The target is a DUF2141 domain-containing protein from Flavobacterium: MKTRLTILLSVLVCSVYGQKHNLTITLPNIKNSDGGIHVSVYDSKNKSSFTKIGYEFKVIDFKNDGVKGRYVIKNLPEGEYAIAIYHDENGDKKCNTNLIGIPKEGYGFTRLEKVWSIPKFDECKVLLNKNLSVPINLIY

The starting binder is a nanobody of 115 residues: EVQLVESGGGLVQAGESLRLSCAASGSLSVLATGGWYRQPPGKQREGVAAISPSGSTTYAESVKGRFAISKANAKNTVYLQMNSLRPEDTAVYYCKVVVLRRGYWGQGTQVTVSS

Predicted structure:
């Protein structure tokens, strides 16, 4: 009786191992190849913390490869994700002194083309159950 | 909603250092740009330093090489390290955070640099 329960528990542990996939981001309207691309990945475990600093599932900085760039986020577990992205045009730090006004730097989210306030996770989520490529339109 | 509280100001002698802190009491977005501004006596508010979400920094020419902006993301805090202070650095220093074109300001902290 007890031995069969132990065997069942061992099988359950082995079956929890999930599949992993790549999520590729493209930026079809990026205005130049300057600076870098800052990517913040959020998973569904902390939906209410979407966009909050310190609650990212993963943070990646990429070199800006312009409109042809493909920014691959590797080995994500299956699930729902929302992406916040920032085009840091001031990455070289040499030519921009626009401290007085609102910075004119691109930002965007998965699934959203217009943003008037910080969106909720469910507005931005994508289902990752296979390798996936999604475009993000930056807002400047 | 973000509220900002500056601290670390005071009276110091020329050549000394101060470190200003700007603690956010609300949630900061990963898209937040942090910055420091100052208002010298009888002058308009001017930009001092800014830090992007990715950590890129910019500085006013008058403070380059003497001031350093930084942030502690886990603490929702932006810092301004001010070295080699001069009497011309005397001002009320204000923290600003910009999220999605919305600017949030602190109340300011006085820095006075005597000869």
């Amino acid at each position: 009786m007890k031995t069969r329960l132990t065997i069942l528990l061992s099988v359950l542990v082995c079956s929890v191992y999930g599949q992993k996939h790549n999520l590729t981001i493209t930026l079809p309207n990026i205005k130049n190849s300057d600076g870098g691309i800052h990517v913040s990945v959020y998973d569904s475990k902390n939906k209410s913390s979407f966009t909050k600093i310190g609650y990212e599932f993963k943070v990646i900085d990429f070199k800006n490869d312009g409109v042809k760039g493909r920014y691959v986020i590797k080995n994500l577990p299956e699930g729902e994700y929302a992406i916040a992205i920032y085009h840091d045009e001031n990455g070289d730090k040499k030519c921009n002194t626009n401290l007085i006004g609102i910075p004119k730097e691109g930002y965007g989210f998965t699934r959203l083309e217009k943003v008037w306030s910080i969106p909720k996770f469910d507005e931005c989520k994508v289902l990752l159950n296979k390798n996936l490529s999604v475009p993000i339109n930056l807002i400047y | 909603e973000v509220q900002l509280v500056e601290s670390g100001g005071g009276l110091v002698q020329a050549g000394e250092s101060l470190r200003l802190s700007c603690a956010a009491s609300g949630s900061l977005s990963v898209l937040a740009t942090g910055g420091w501004y100052r208002q010298p006596p009888g002058k308009q508010r001017e930009g001092v330093a800014a830090i992007s979400p990715s950590g890129s920094t910019t500085y006013a020419e008058s403070v380059k090489g003497r001031f350093a902006i930084s942030k502690a993301n886990a603490k929702n805090t932006v810092y301004l390290q001010m070295n080699s202070l001069r009497p011309e650095d005397t001002a009320v220093y204000y923290c600003k955070v910009v999220v999605l074109r919305r600017g949030y300001w602190g109340q300011g902290t006085q820095v006075t640099v005597s000869s």

The site draws on target strands bearing Ser40, Ala84 to Tyr86, Asp88 and Tyr107 to Phe109, on loops that include Thr51 to Ile53, Lys93, Glu105 and Val115 to Ile118, and on a helical stretch at Ile100 and Gly101. Numbering is sequential along each chain and follows no antibody scheme. All structures and binding effects here are computed, and only experiment could confirm them.

Each candidate is built from, and compared with, the best design so far, called the parent. The first parent is the starting nanobody, which has no reliable modelled position on the target.

Once S27K and L28P are made in CDR1, the predicted interaction with the target is undermined. Lysine adds a positive charge and proline restricts the backbone, but with neither design convincingly docked, no contact explains the loss. The parent stays.

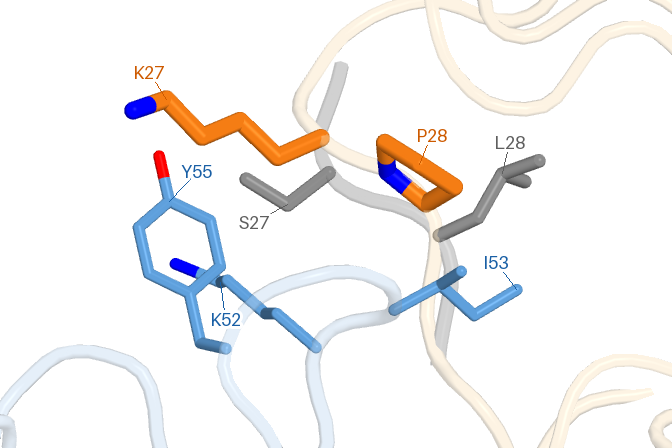
S27K and L28P near target Lys52, Ile53 and Tyr55, with old side chains gray, new ones orange and target residues blue. In every panel, a dashed line is a polar contact in that particular model; some don't hold up in repeat predictions, and the text doesn't count them.

Of the parent and a candidate carrying S54T in CDR2 and R101I in CDR3, the better predicted binder is the parent. Both new side chains branch close to the backbone, and a positive charge is removed. The placement remains uncertain, so neither mutation can be singled out.

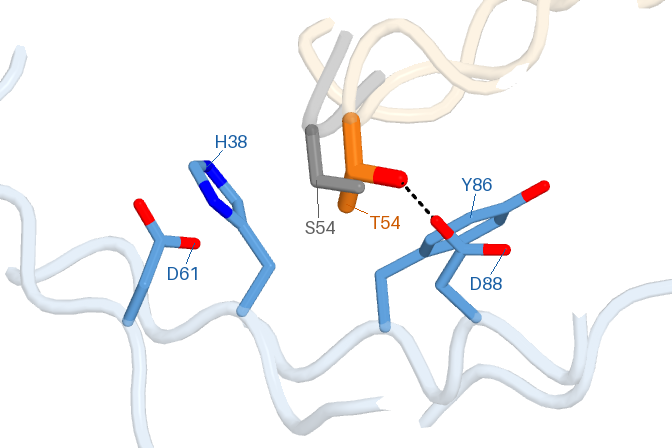
S54T with target His38, Asp61, Tyr86 and Asp88.

L31Y in CDR1 and T58M in CDR2 render the binder less potent in the prediction. A hydroxyl-bearing ring and a flexible sulfur-containing chain replace smaller groups without producing a dependable pose, and the pair is dropped.

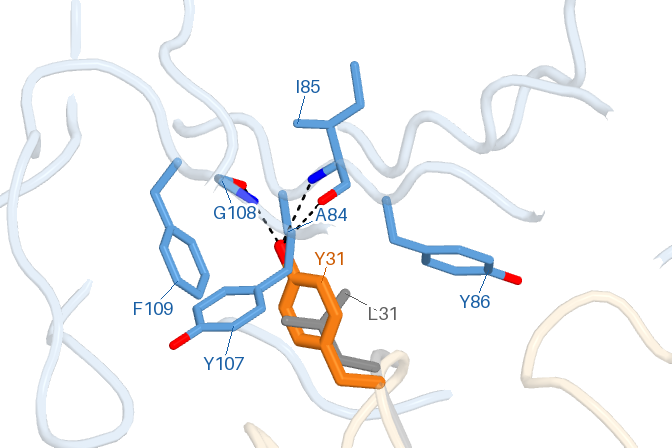
L31Y with target Ala84 to Tyr86 and Tyr107 to Phe109.

Judged against the parent, a candidate with L28N and T58M has a looser predicted hold. T58M has now appeared in two weaker candidates, but never alone, so the polar amide at position 28 could equally be responsible.

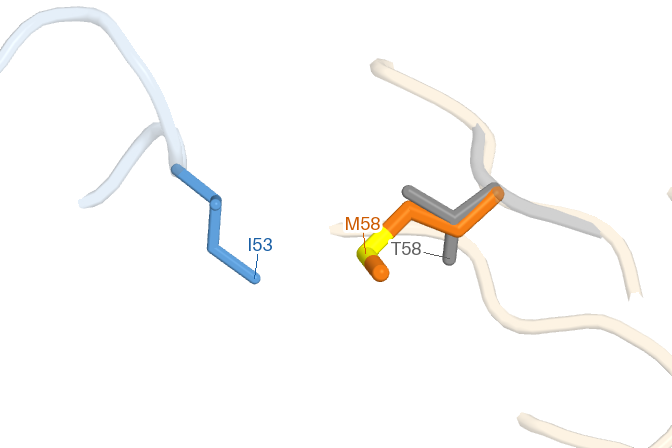
T58M near target Ile53, with the old binder overlaid on the new pose.

G55A and T58S in CDR2, with L100R in CDR3, weaken predicted binding. The set trades away a flexible glycine and turns a hydrophobic side chain into a charged one. There is still no trustworthy interface in which to separate these effects.

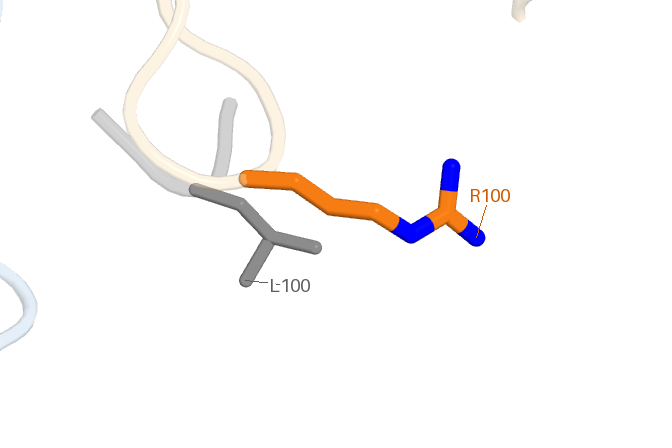
L100R, with the old binder overlaid on the new pose and no target residue near enough to draw.

Once L28I, P53R and L100W are made, one in each CDR, the modelled interaction is undermined. CDR2 loses a rigid proline and CDR3 gains a bulky indole, yet the binder's position stays unresolved. The parent is kept.

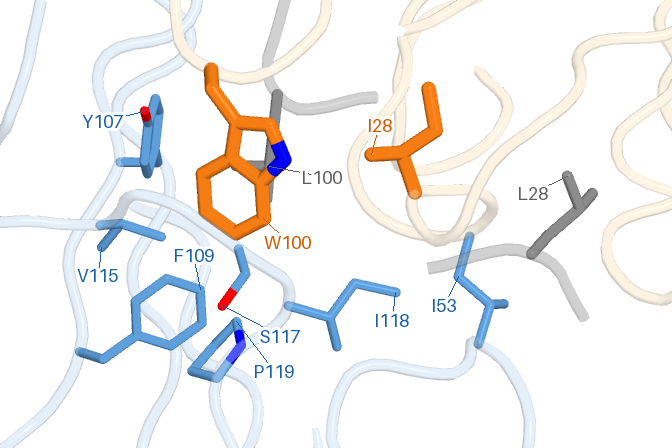
L28I and L100W with target residues including Ile53, Tyr107, Phe109 and Ile118.

Between the parent and the L28Q candidate, the parent is expected to bind better. This single mutation suggests that a polar amide suits position 28 less well than leucine, although no reliable contacts show why.

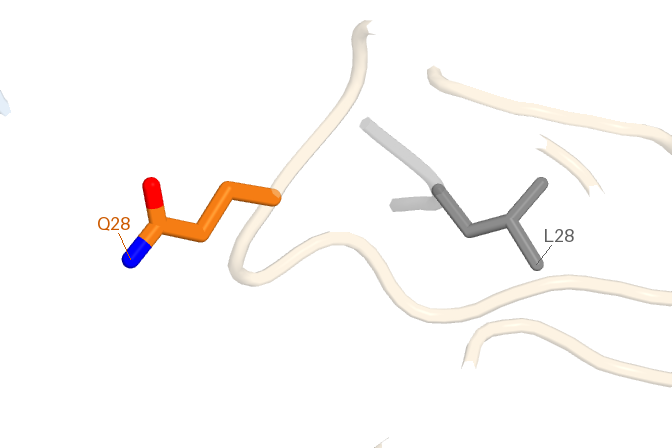
L28Q, with the old binder overlaid on the new pose and no target residue within drawing range.

S56Y and Y59G leave the binder's predicted potency about the same. CDR2 gains an aromatic ring at one position and loses one at another, and the docking is still unsettled. With no clear gain, neither is retained.

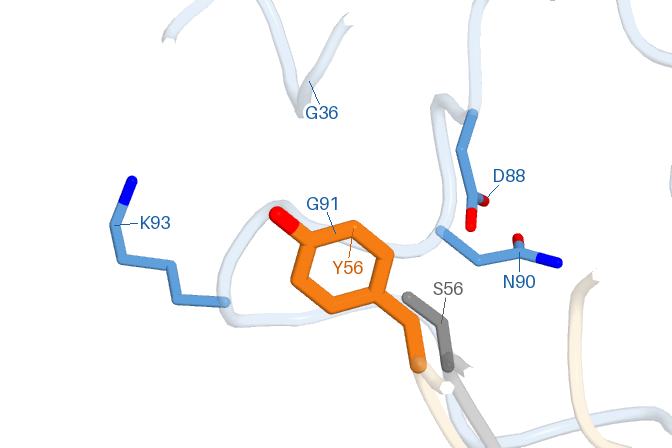
S56Y with target Asp88, Asn90, Gly91 and Lys93.

Compared with the parent, a candidate with L28S and T33Y in CDR1 and R102W in CDR3 has a looser modelled grip. Two added aromatic rings, accompanied by the loss of a leucine and a charge, do not establish a credible pose.

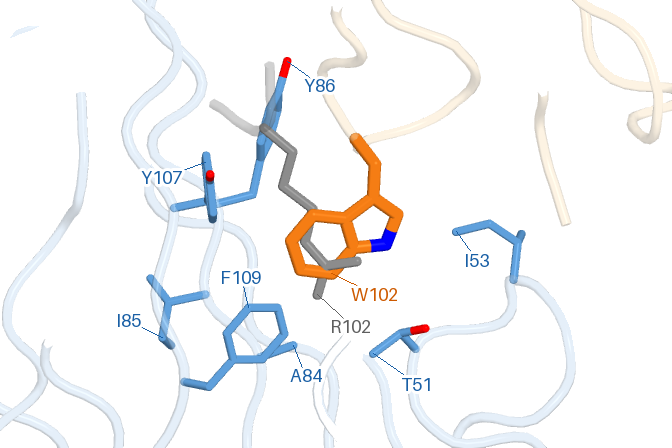
R102W near target Thr51, Tyr86, Tyr107 and Phe109, with the old binder overlaid on the new pose.

S52T, T58Y and R101I weaken computed binding. As in the earlier candidate with R101I, arginine is lost from CDR3, but the accompanying CDR2 mutations and the uncertain placement leave the cause open.

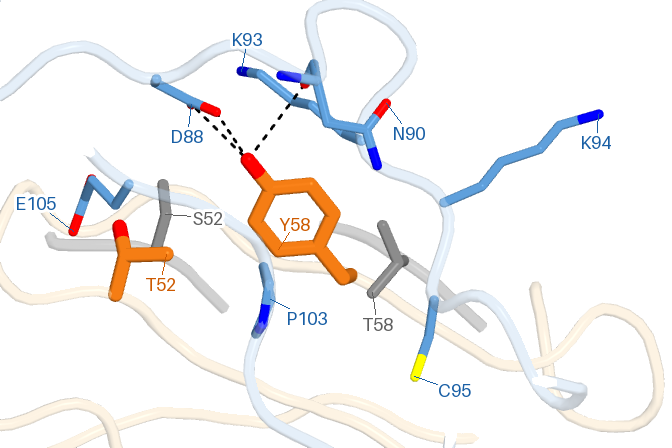
S52T and T58Y with target residues including Asp88, Lys93 and Glu105.

With V30G, L31W and S54R in place, the predicted interaction is undermined. CDR1 loses one side chain and gains a very large one beside it, while CDR2 acquires a positive charge. No dependable contacts emerge, and the parent stands.

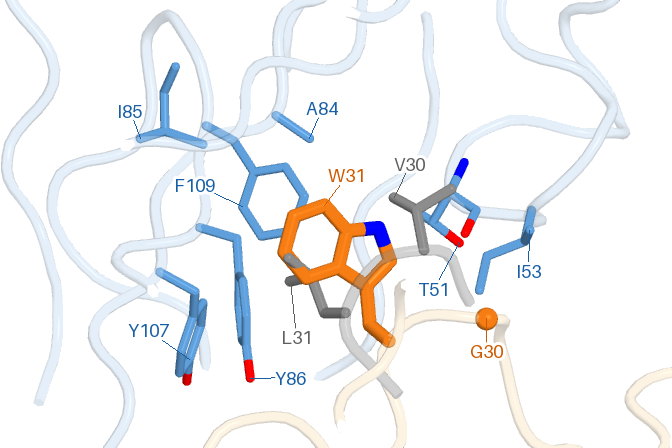
V30G and L31W with target residues including Thr51, Ala84, Tyr86 and Phe109.

Of the parent and the S54D candidate, the better predicted binder is the parent. The mutation stands alone, so aspartate appears less suitable than serine at this CDR2 position, though neither design docks clearly enough to show why.

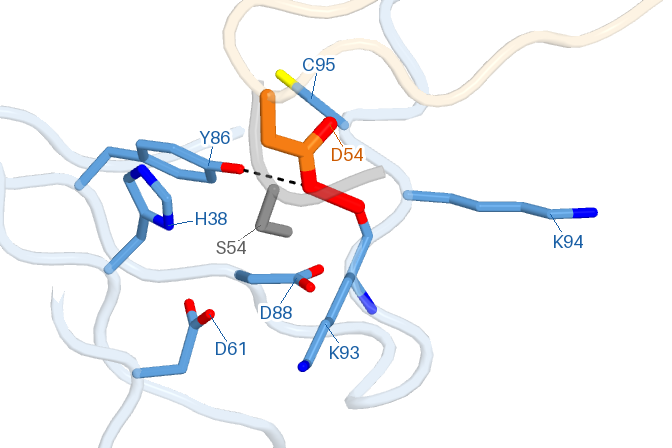
S54D with target residues including His38, Asp61, Tyr86 and Asp88.

V30M, L31F and T58S render the binder far more potent in the prediction, and a well-defined pose appears. Binder Met30 lies against target Ser40, Thr51, Ala84, Ile85 and Tyr86, and forms a main-chain hydrogen bond with Thr51. Binder Phe31 shares the last four of those neighbours and also meets Tyr107, Phe109 and Ile118. Binder Ser58 only grazes target Gly101.

A pliable methionine beside a flat, nonpolar ring plausibly suits this largely hydrophobic patch. The contacts point to CDR1, but no mutation is isolated, and the earlier tyrosine and tryptophan at position 31 also came with other changes. All three are carried into the new parent.

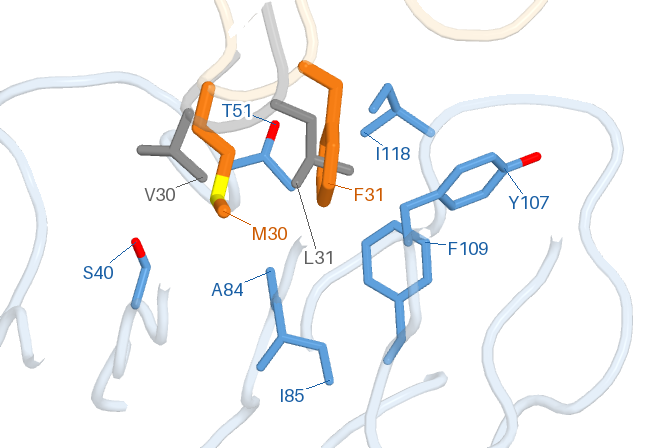
V30M and L31F with target Ser40, Thr51, Ala84, Ile85, Tyr107, Phe109 and Ile118.

Judged against this parent, the R101G candidate's predicted hold is far looser. Binder Arg101 rests against target Trp116, as a long chain with a flat charged tip readily can, whereas glycine makes no lasting contact. Binder Phe31 also loses target Ile118, and binder Leu100 loses Ser117. Arginine therefore seems to steady the neighbouring interface as well as supplying its own contact, and it is kept.

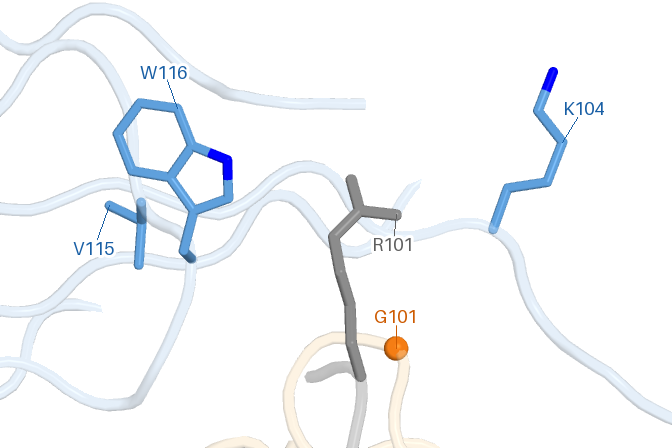
R101G with target Lys104, Val115 and Trp116.

S29D and S56N have little net effect on predicted binding. Binder Asp29 keeps the serine's hydrogen bond to target Thr51, adds packing against Thr51 and Ile118, and forms a salt bridge with Lys52. Binder Asn56 brushes target Asp88, Asn90, Gly91, Ile102 and Glu105, where serine had no persistent partner. However, binder Ser27 loses its packing against Lys52. That loss, or the cost of stripping water from a charge, may offset the gains, and the parent is unchanged.

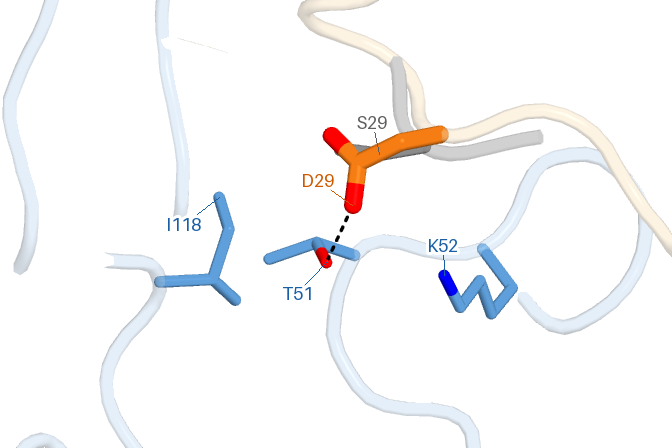
S29D with target Thr51, Lys52 and Ile118.

Once L28F is made, the predicted interaction is strengthened. Leucine and phenylalanine make the same main-chain hydrogen bond with target Ile53, so the contacts do not explain the gain. The ring may help shape CDR1, although the other substitutions here were tried in a different parent and offer limited comparison. Phe28 is carried forward.

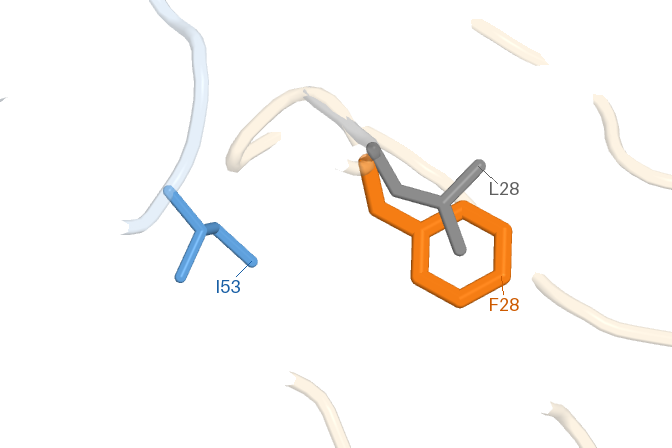
L28F with target Ile53.

Of the parent and a candidate with G34L in CDR1 and T57Q in CDR2, the better predicted binder is the candidate. Binder position 34 has no sustained target contact before or after, and Gln57 merely skims target Lys93, where threonine had no regular partner. The benefit may arise within the nanobody, but it cannot be assigned to either mutation. Both are retained.

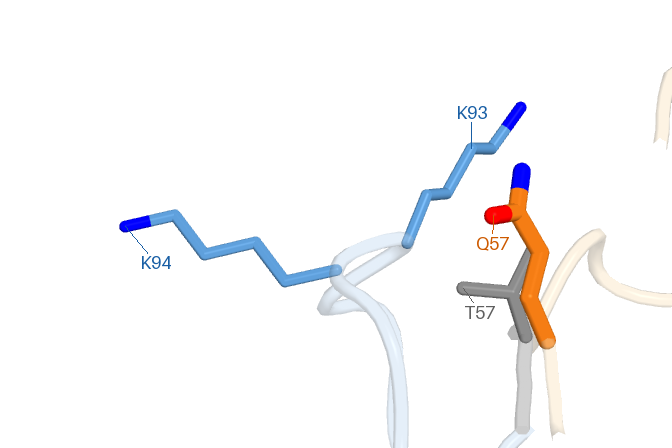
T57Q with target Lys93 and Lys94.

The best design overall combines L28F, V30M, L31F, G34L, T57Q and T58S. It has a confidently modelled interface and is predicted to bind far better than the start: EVQLVESGGGLVQAGESLRLSCAASGSFSMFATLGWYRQPPGKQREGVAAISPSGSQSYAESVKGRFAISKANAKNTVYLQMNSLRPEDTAVYYCKVVVLRRGYWGQGTQVTVSS

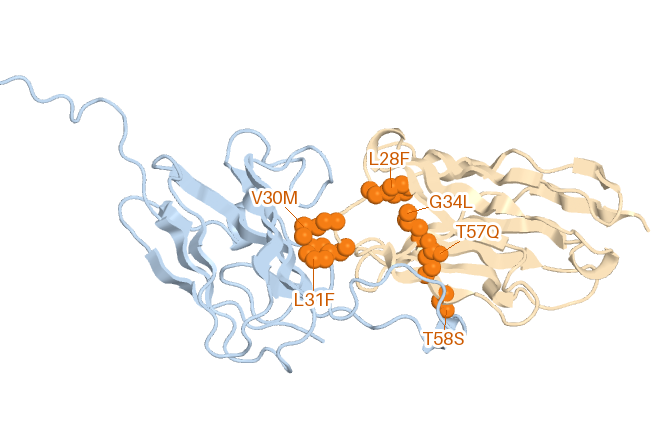
The whole final complex, with the target pale blue, the binder pale orange and side chains that differ from the start as orange spheres.

The predictions favor a binder that covers the target's hydrophobic patch around Ala84, Ile85, Tyr86, Tyr107 and Phe109 with a flexible nonpolar side chain at position 30 and an aromatic ring at 31, here methionine and phenylalanine. The rest of CDR1 secures the adjacent target loop. Binder Ser27 and Phe28 hydrogen-bond to the backbone of Ile53, Ser29 bonds to Thr51, and framework Asn73 lies against Ile53. At position 28, phenylalanine is preferred to leucine.

In CDR2, the modelled interface uses small hydroxyl side chains against the target's acids. Binder Ser52 bonds to Glu105 and Ser54 to both Asp88 and Glu105, while Pro53 between them rests on Tyr86. In CDR3, it uses nonpolar Val99 and Leu100 against target Ile118, and the long Arg101 against Trp116.

The predictions argue most strongly against reducing position 101 to glycine. They also disfavor glutamine at 28 and aspartate at 54, the latter plausibly because it would face the target's acids, though both were tested only before a reliable pose appeared. Extra polar contacts from positions 29 and 56 together bring no clear predicted gain.